User: The target is a neutral/alkaline ceramidase-like enzyme from Dielma fastidiosa. Its site is mostly loops, rich in aromatic and charged side chains, beside a stretch of helix. The binder is an 84-residue minibinder.

Target: MRAASVSFCFTPDNAVYLNGYEKRRCLSEGVHQDLMATVLLLEDVEKTAIISFDLCGIDQDLIQRIAGFSNFSVDQLFVCATHTHASLNEFPLYLSFGQLAMRSPNENIRSELARQTAKALLEAERELEEVIPYSKVAQAAGLYANRNDPSGLVDRFLNLLLFQTHDGRNKGCILHFNAHPTVLDYHNTLISPDFIGTTRNLMTAQFHCPITMINGACADVSTRFTRRDASIAECERIGTELYHRISDCTDLKKLDPALSLKHRIYQAATCVYLPELKMDLSILELGELVLFGFPGEISVRFSREIKQLFDERRVLVCGYTNDYLGYFIDKEDARDTYEAKICTLQPEESTTFIEWLKTTLTFL

Starting binder: MLEDLEQLLEMLKNAKTEEEVWIIIVMTKNFLVRYYSGDDGEPDPEDEKEFNTPEFKEIMKKIKKVAREKLGDKLFPVGPGFDF

Here is the predicted structure of the unmutated complex.
């Protein structure tokens, strides 16, 4: 297996509207930390790119533009957002109707981000080296919790992947986590990746490579009950604590370098008042590890049902991947919640999705 | 809030198909849910006052009237707290 990673800053030079909070209607007033994009290029038989953006969400339009400016097809791309609520309101356009109802896509912003990403892909191709993938599991217990019930479901696992050369140099790193990066609330007017920006910066200093941050099952998970306040200092404290949970790498496990990426379309038809929804799902296999790309915000309970379909394999559900289609909860999730009131599909659709996925997995 | 609801009303008036009408009704419900809950489920008590103004009530009456005109007997509630 070969790997390389490239990151770049896409922090705008001008004041921008921020995405994620309907009530925040002001331009940004500065920068707490830079917004980063990270490309991790992997090659086994063919090339696969994992791309993470400090954005509230990504959409298929951005991915198509990246493919169009590069030598990569959409089928080779695993593209996700960290889901910070302190980034450009261009991404995605459909997150908040009230902010987006009066806006067309900004062709210049979208094309420029896609061109920078395509350039990073080309640079990563030139820097490919032979690597061995390693993994570590840790826990984020106490750093974030279910935002509807402090004792409710939370995916507290942290998964670190390191792609090391034979001589011990790091060519790439993934950190998978499961929380809304929203220590900063709707009163914040500073551009920021939120708490994961501090985590990424500390990891970059330790590992000497770009860090691909991937968010997971956190539709119902945030720092609401675990943060001391919504300050910049608290944002940095939580990010530092998250780093300390994974910084000890004395227990790395070697992964088999077998690599596969597949895309599958789930066609949802349960919403009688909306058009058919097409959900682009990714199944990225790295040896015994599976990264499951999900095009929205998925509840912890729904994520657990997905993981159960992969027998003895370790599954990382990756939210905000391939598209942003809103909130998705399980048939057994509580119905008096924000997530239940705004969910894209009826919660009972989780049963049909799981049956479809189970069948789909038998034909992979 | 009221400016956004006026835009949604105008979109609803211009809708050509039942599908377009339903999309705009769901968009209106989602906007109100996001605005009330602060987009993370932490309601601001100051926002409750905006939902009790004569201006809010009047715009919602107009939206519901147009929805009934476009859908007739097909109109049904889209969710708790924001029924049409």
């Amino acid at each position: 297996m070969r790997a390389a990673s490239v990151s770049f800053c896409f922090t705008p030079d001008n004041a921008v509207y921020l995405n994620g909070y309907e009530k925040r209607r002001c331009l940004s007033e500065g920068v707490h930390q830079d917004l980063m994009a990270t490309v991790l290029l992997l090659e086994d038989v063919e090339k696969t790119a994992i791309i993470s953006f400090d954005l509230c969400g990504i959409d298929q339009d951005l991915i198509q533009r990246i493919a169009g400016f590069s030598n990569f097809s959409v089928d080779q791309l695993f593209v996700c957002a960290t889901h910070t609520h302190a980034s450009l309101n261009e991404f995605p356009l459909y997150l908040s109707f009230g902010q987006l109802a009066m806006r067309s896509p900004n062709e210049n912003i979208r094309s420029e981000l896609a061109r920078q990403t395509a350039k990073a892909l080309l640079e990563a191709e030139r820097e490919l080296e032979e690597v061995i993938p390693y993994s570590k599991v840790a826990q984020a217990a106490g750093l974030y919790a279910n935002r509807n019930d402090p004792s409710g479901l939370v995916d507290r696992f942290l998964n670190l992947l390191l792609f090391q050369t034979h001589d011990g140099r790091n060519k790439g790193c993934i950190l998978h986590f499961n929380a809304h990066p929203t220590v900063l609330d709707y009163h914040n007017t500073l551009i920021s990746p939120d708490f994961i920006g501090t985590t990424r910066n500390l990891m970059t200093a330790q590992f000497h490579c770009p860090i691909t941050m991937i968010n997971g099952a956190c539709a119902d998970v945030s720092t609401r009950f675990t943060r001391r306040d919504a300050s910049i200092a608290e944002c940095e404290r939580i990010g530092t604590e998250l780093y300390h949970r994974i910084s000890d790498c004395t227990d790395l496990k070697k992964l088999d370098p077998a690599l596969s990426l597949k895309h599958r379309i789930y066609q949802a038809a349960t919403c009688v008042y909306l058009p058919e929804l097409k959900m682009d799902l990714s199944i990225l296999e790295l040896g015994e590890l599976v990264l499951f790309g999900f095009p929205g915000e998925i509840s912890v309970r729904f994520s657990r049902e997905i993981k159960q379909l992969f027998d003895e394999r370790r599954v990382l559900v990756c939210g905000y991947t391939n598209d942003y289609l809103g909130y998705f909860i399980d048939k057994e999730d509580a119905r008096d919640t924000y997530e239940a009131k705004i969910c894209t599909l009826q919660p009972e659709e989780s049963t049909t999705f799981i049956e479809w996925l189970k069948t789909t997995l038998t034909f992979l | 809030m009221l400016e956004d609801l006026e835009q949604l009303l105008e979109m609803l008036k211009n809708a050509k198909t039942e599908e377009e009408v339903w999309i705009i009704i769901v968009m209106t419900k989602n906007f109100l849910v996001r605005y009330y809950s602060g987009d993370d489920g932490e309601p601001d008590p100051e926002d409750e006052k905006e939902f009790n103004t004569p201006e809010f009530k009047e715009i919602m009456k107009k939206i519901k009237k147009v929805a009934r005109e476009k859908l007739g007997d097909k109109l049904f509630p889209v969710g708790p707290g924001f029924d049409f």

Binder Lys29 hydrogen-bonds to the backbone of target Lys341, and Tyr35, also in helix 2, rests against target Glu22 and Lys23. Does changing Lys29 to Tyr and Tyr35 to Ala help or hurt?

Model: All structures and outcomes here come from computation, not measurement. This pair is predicted to hurt. Tyr29 keeps the hydrogen bond, but Ala35 only grazes target Lys23, so lost ring packing is a plausible cause. The start remains the best design so far.

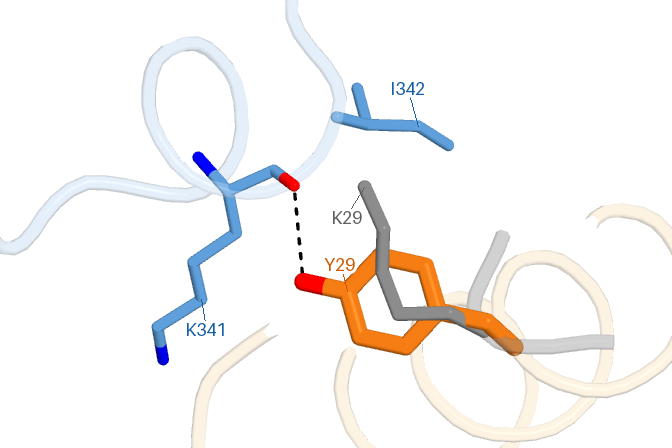
Lys29 to Tyr near target Lys341 and Ile342, with the old side chain gray, the new one orange and target residues blue. Throughout, dashed lines are the polar contacts of just the one model drawn; some don't hold up in repeat predictions, and the text doesn't count them.

User: Met11, in helix 1, touches target Phe97. Is a mutant with Met11 to Ile and Tyr35 to Glu a stronger binder than the start?

Model: No, it is predicted to be weaker. Ile11 meets target Met102 instead, and Glu35 forms a salt bridge with target Arg25. These contacts apparently cannot replace the original packing.

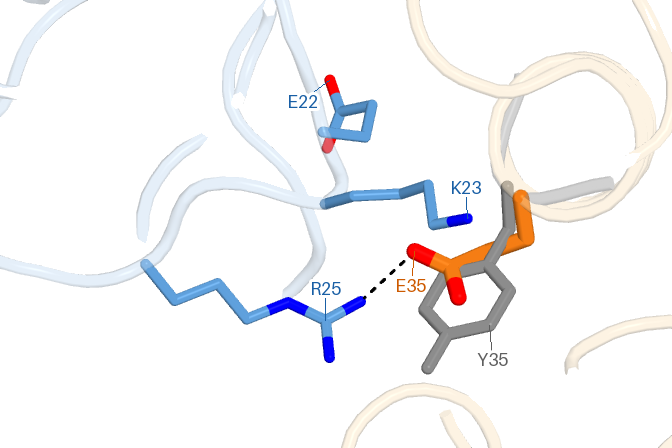
Tyr35 to Glu near target Glu22, Lys23 and Arg25.

User: Leu8 in helix 1 and Met27 in helix 2 also touch target Phe97. Do Leu8 to Phe and Met27 to Arg reduce binding?

Model: No, predicted binding holds. Phe8 has no steady contact, but Arg27 lies against target Tyr94, Phe97 and Leu100, its long chain perhaps standing in for methionine. Neither edit is kept.

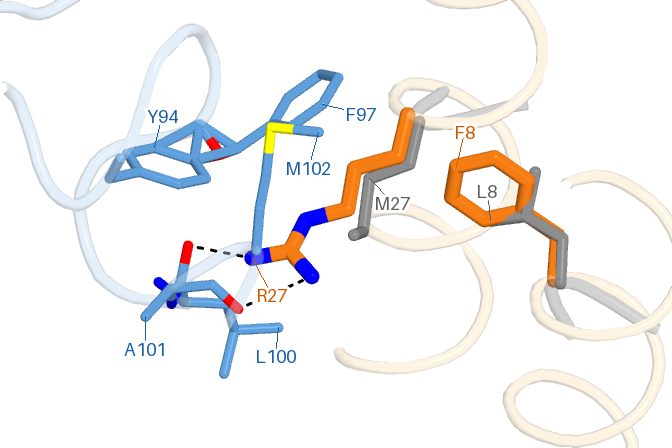
Met27 to Arg and Leu8 to Phe near target Tyr94, Phe97 and Leu100.

User: Asp47, in helix 3, forms a salt bridge with target Lys23. How would binding shift with Asp47 to Trp and Leu8 to Trp?

Model: It is not expected to shift, so the start stays. Trp8 meets target Met102 and Trp47 leans on target Lys23. This packing may offset losing the salt bridge and Arg34's hydrogen bond to target Tyr338.

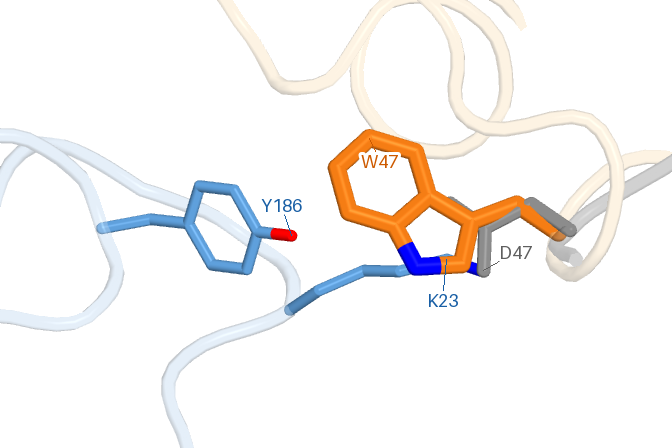
Asp47 to Trp near target Lys23 and Tyr186.

User: Asp4, in helix 1, pairs with target Arg25, while Val26 touches target Tyr273. Will the target be bound less tightly after Asp4 to Trp and Val26 to Pro?

Model: Yes, far less tightly in the prediction, which cannot place the binder reliably. Proline lacks a backbone amide hydrogen and may disrupt helix 2, though losing Asp4's charge could contribute.

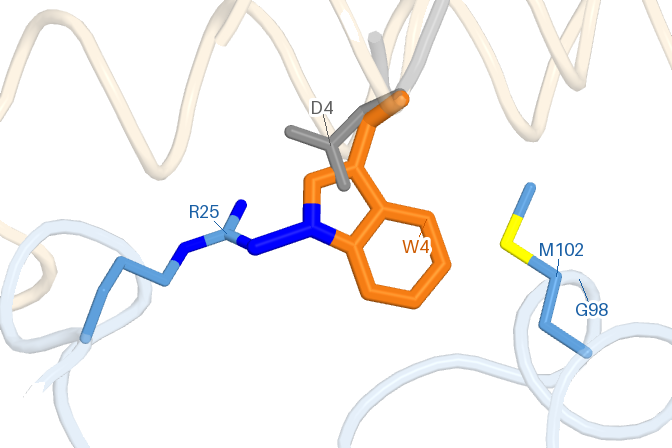
Asp4 to Trp near target Arg25, Gly98 and Met102.

User: Trp22, in helix 2, lies against target Tyr273. Evaluate Trp22 to Tyr with Asp47 to Trp: better, worse or equivalent?

Model: A worse binder, as modelled. Tyr22 still touches target Tyr273, and Trp47 target Lys23, while Arg34 again loses its hydrogen bond. Trp47 is tolerated alongside Trp8, which casts suspicion on Tyr22, but the contacts do not explain the difference.

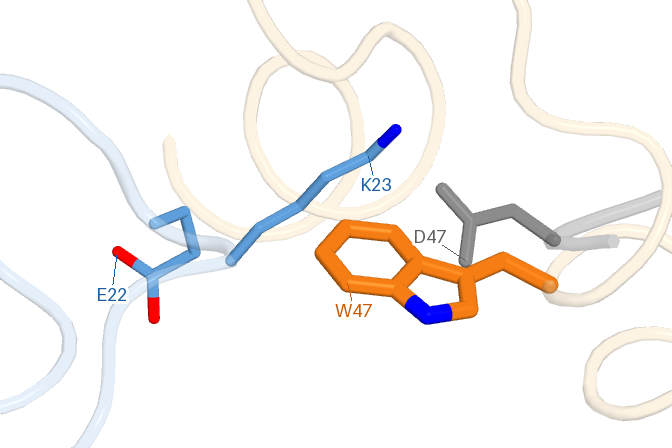
Asp47 to Trp near target Glu22 and Lys23.

User: Phe31, in helix 2, contacts target Glu22 and Gly98. Is a mutant with Phe31 to Leu and Asp4 to Leu a stronger binder?

Model: No, it is computed to be weaker. Leu4 touches target Arg25 and Gly98 but cannot form a salt bridge, and the smaller Leu31 reaches only target Glu22. Either loss could matter.

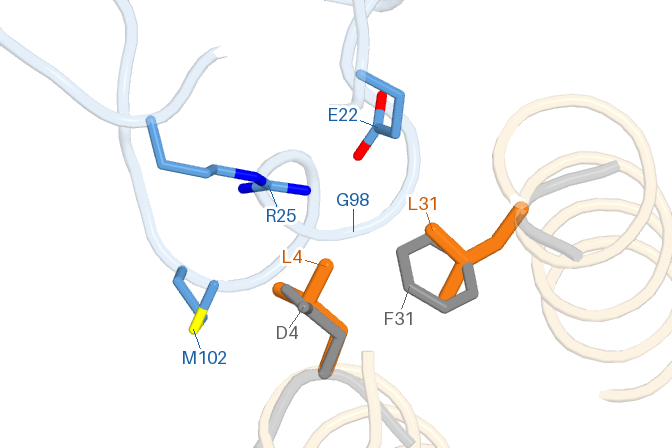
Asp4 to Leu and Phe31 to Leu near target Glu22, Arg25 and Gly98.

User: Ser37, in the loop after helix 2, touches target Tyr338. Do Ser37 to Tyr and Trp22 to Lys reduce binding?

Model: No, they increase predicted binding, and this mutant becomes the best design so far. Lys22 retains contact with target Tyr273, Tyr37 spans target Tyr338 and Lys341, and Asn30 gains a hydrogen bond to the backbone of target Leu95. The ring's broader coverage may help, though neither edit is tested alone.

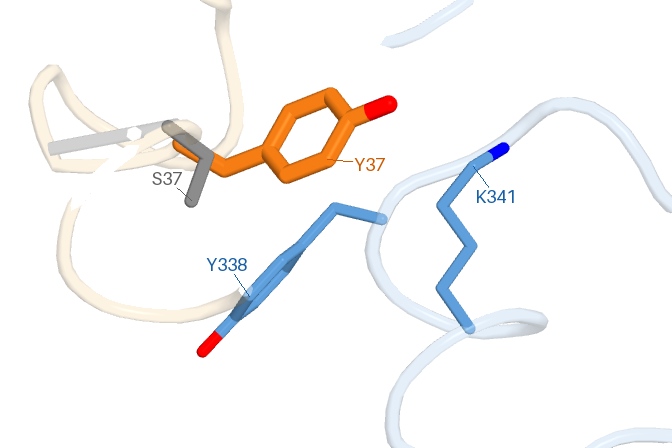
Ser37 to Tyr near target Tyr338 and Lys341.

User: In that design, Val26 touches target Tyr273 and Leu274, and Met27 touches target Leu95 and Phe97. How would binding shift with Val26 to Met and Met27 to Asp?

Model: It is expected to weaken. The binder shifts, with Met26 against target Val272 and Tyr273, and Asp27 hardly in contact. A short carboxylate probably suits this greasy patch less than the long chains of methionine or arginine.

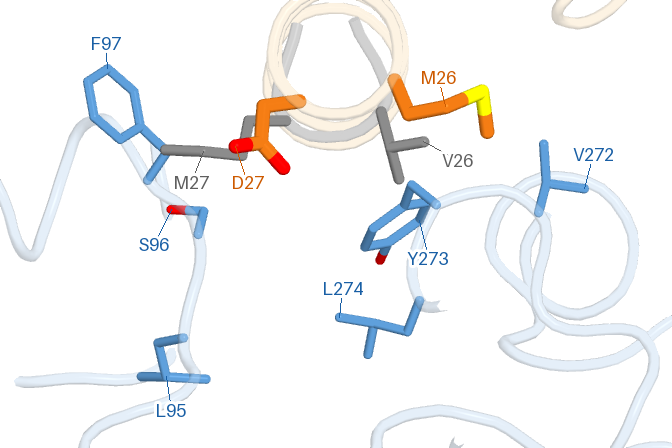
Met27 to Asp and Val26 to Met near target Leu95, Phe97 and Tyr273.

User: The binder's loop residue Asp39 touches target Tyr186 and sits near target Asp185. Does Asp39 to His, with Asp47 to Ser, help or hurt?

Model: It helps predicted binding, and both edits join the best design so far. His39 nestles against target Tyr21 and Asp185, hydrogen-bonding to target Arg227 and the backbone of target Thr182. Ser47 hydrogen-bonds to target Lys23, and Asp40 gains a salt bridge to target Arg227. Relief of like-charge repulsion and a richer polar network may explain the pair's gain.

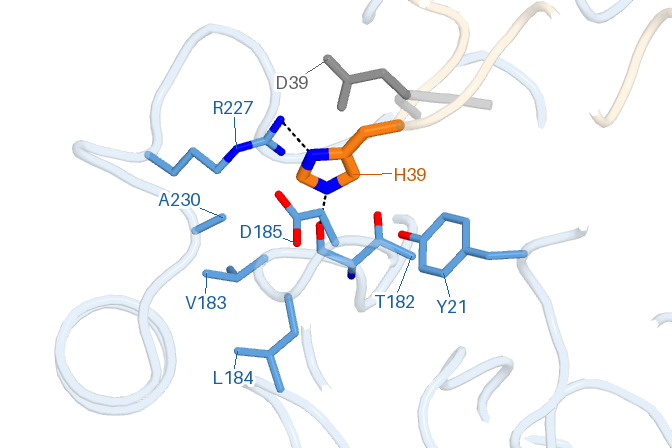
Asp39 to His near target Tyr21, Thr182, Asp185 and Arg227.

User: Glu19, in helix 2, touches target Pro275, and Phe76, in a loop, touches target Tyr273. Will the target be bound less tightly after Glu19 to Gln and Phe76 to Val?

Model: No, about equally tightly by prediction. Gln19 hydrogen-bonds to the backbone of target Tyr273, while Val76 touches target Val272 and Tyr273, bonding to the latter through its own backbone. The new contacts may merely replace the old, and neither edit is kept.

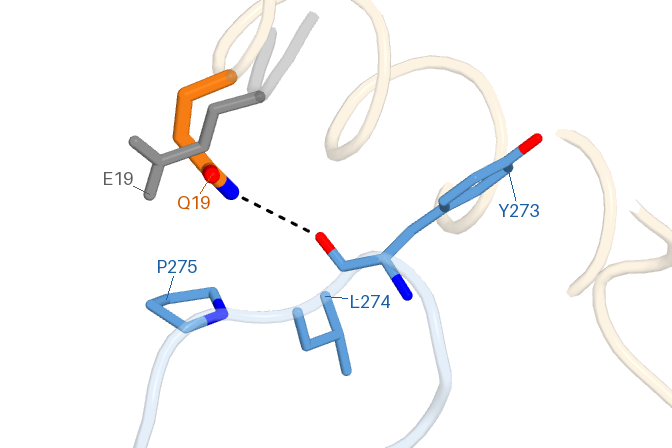
Glu19 to Gln near target Tyr273, Leu274 and Pro275.

User: The binder's loop residue Asp40 forms salt bridges with target Arg147 and Arg227 and hydrogen bonds with target Thr182 and Ser222. Evaluate Asp40 to Val with Ser47 to Glu: better, worse or equivalent?

Model: A far worse binder, as computed. Glu47 restores a salt bridge to target Lys23, but Val40 makes little contact and the binder shifts. The likely cause is that valine's side chain offers neither charge nor hydrogen bonds to this polar pocket.

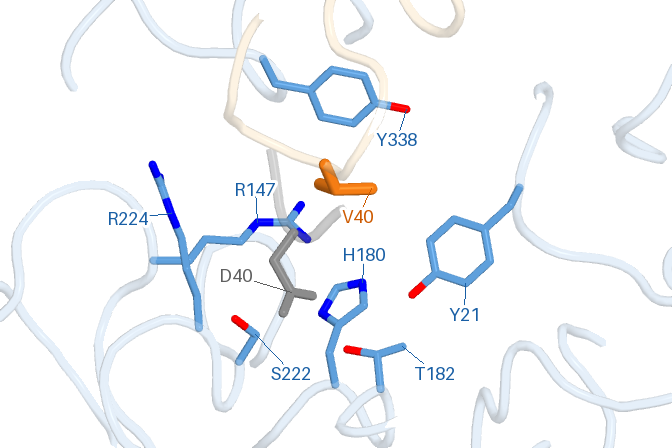
Asp40 to Val near target Arg147, Thr182 and Ser222.

User: Is a mutant with Asp40 to Asn and Leu8 to Phe stronger than the best design so far?

Model: No, its modelled binding is weaker. Asn40 keeps hydrogen bonds to target Thr182 and Ser222 but loses both salt bridges, and helix 1 loses contacts with target Phe97. Since an earlier mutant tolerates Phe8, the missing charge is the likelier cause.

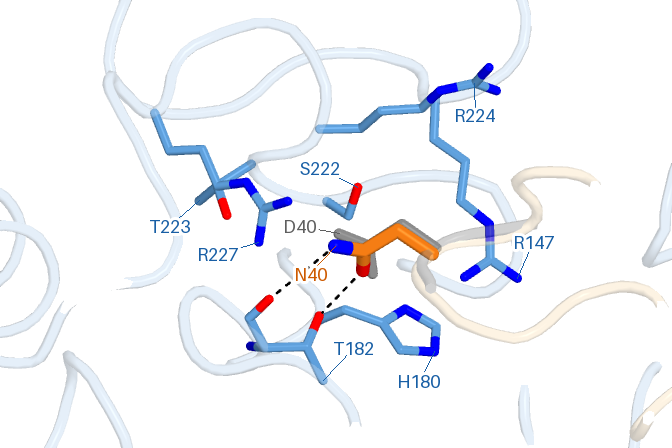
Asp40 to Asn near target Arg147, Thr182, Ser222 and Arg227.

User: Lys29 still bonds to the backbone of target Lys341, and Glu50, in helix 3, pairs with target Lys23. Do Lys29 to Leu and Glu50 to Val reduce binding?

Model: Yes, they reduce predicted binding. Neither new side chain holds a steady contact, and the binder moves, probably because two polar anchors disappear together.

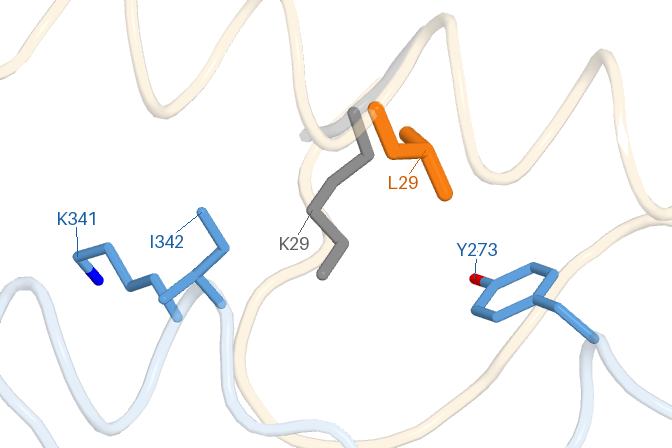
Lys29 to Leu near target Tyr273, Lys341 and Ile342.

User: Val33, in helix 2, sits against target Tyr338, Lys341 and Ile342. How would binding shift with Val33 to Ser and Leu8 to Ile?

Model: It is predicted to weaken. Ile8 still touches target Phe97, but Ser33 only brushes the target helix, suggesting that this spot prefers nonpolar bulk.

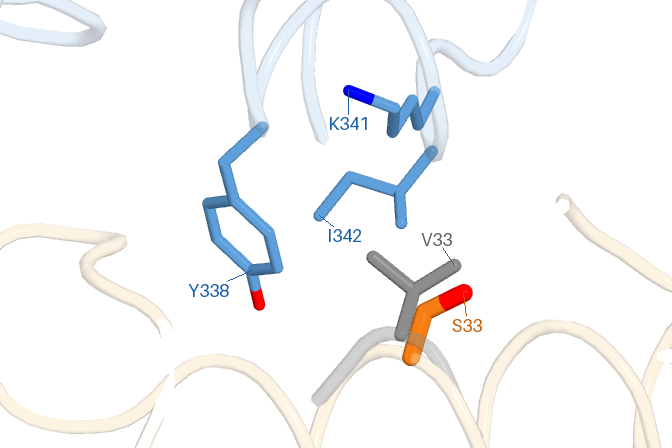
Val33 to Ser near target Tyr338, Lys341 and Ile342.

User: Tyr35 still rests on target Glu22 and Lys23, while Gly38, in the loop, scarcely reaches target Tyr21 and Tyr186. Will the target be bound less tightly after Tyr35 to Gln and Gly38 to Tyr?

Model: Yes, less tightly, as modelled. Gln35 bonds through its backbone to target Lys23, and Tyr38 meets target Tyr186. Losing the ring at position 35 may again be costly, or the loop may need glycine's flexibility.

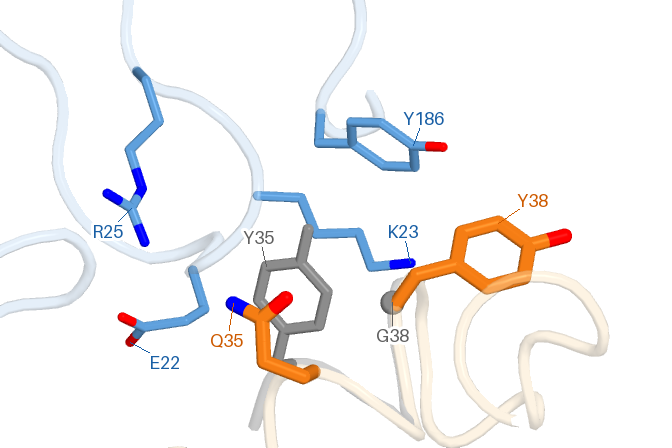
Tyr35 to Gln and Gly38 to Tyr near target Glu22, Lys23 and Tyr186.

User: Which design is best overall?

Model: The one carrying Trp22 to Lys, Ser37 to Tyr, Asp39 to His and Asp47 to Ser. It is predicted to bind far better than the start, with a confidently modelled interface.

Its sequence: MLEDLEQLLEMLKNAKTEEEVKIIIVMTKNFLVRYYYGHDGEPDPESEKEFNTPEFKEIMKKIKKVAREKLGDKLFPVGPGFDF

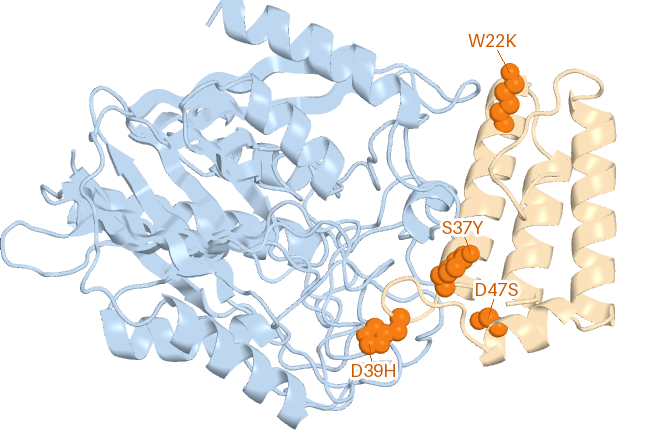
The final complex, with the target pale blue, the binder pale orange and side chains that differ from the start as orange spheres.

User: What does this target want from a binder?

Model: The edits come in pairs, so individual preferences are inferences. In the binder's loop, the predictions favor a carboxylate at 40 for target Arg147 and Arg227, histidine over an acid at 39 beside target Asp185, and tyrosine at 37 against target Tyr338 and Lys341.

Along helix 2, they favor a long side chain at 27 against target Phe97, a hydrogen-bond donor at 29, nonpolar valine at 33, and aromatic rings at 31 and 35 against target Glu22. Acids at 4 and 50 complement target Arg25 and Lys23, while binder positions 8, 19, 47 and 76 appear more forgiving.

The predictions argue against proline within helix 2, a short acid at 27, removing the ring at 35 and, especially, giving up the charge and hydrogen bonds of Asp40.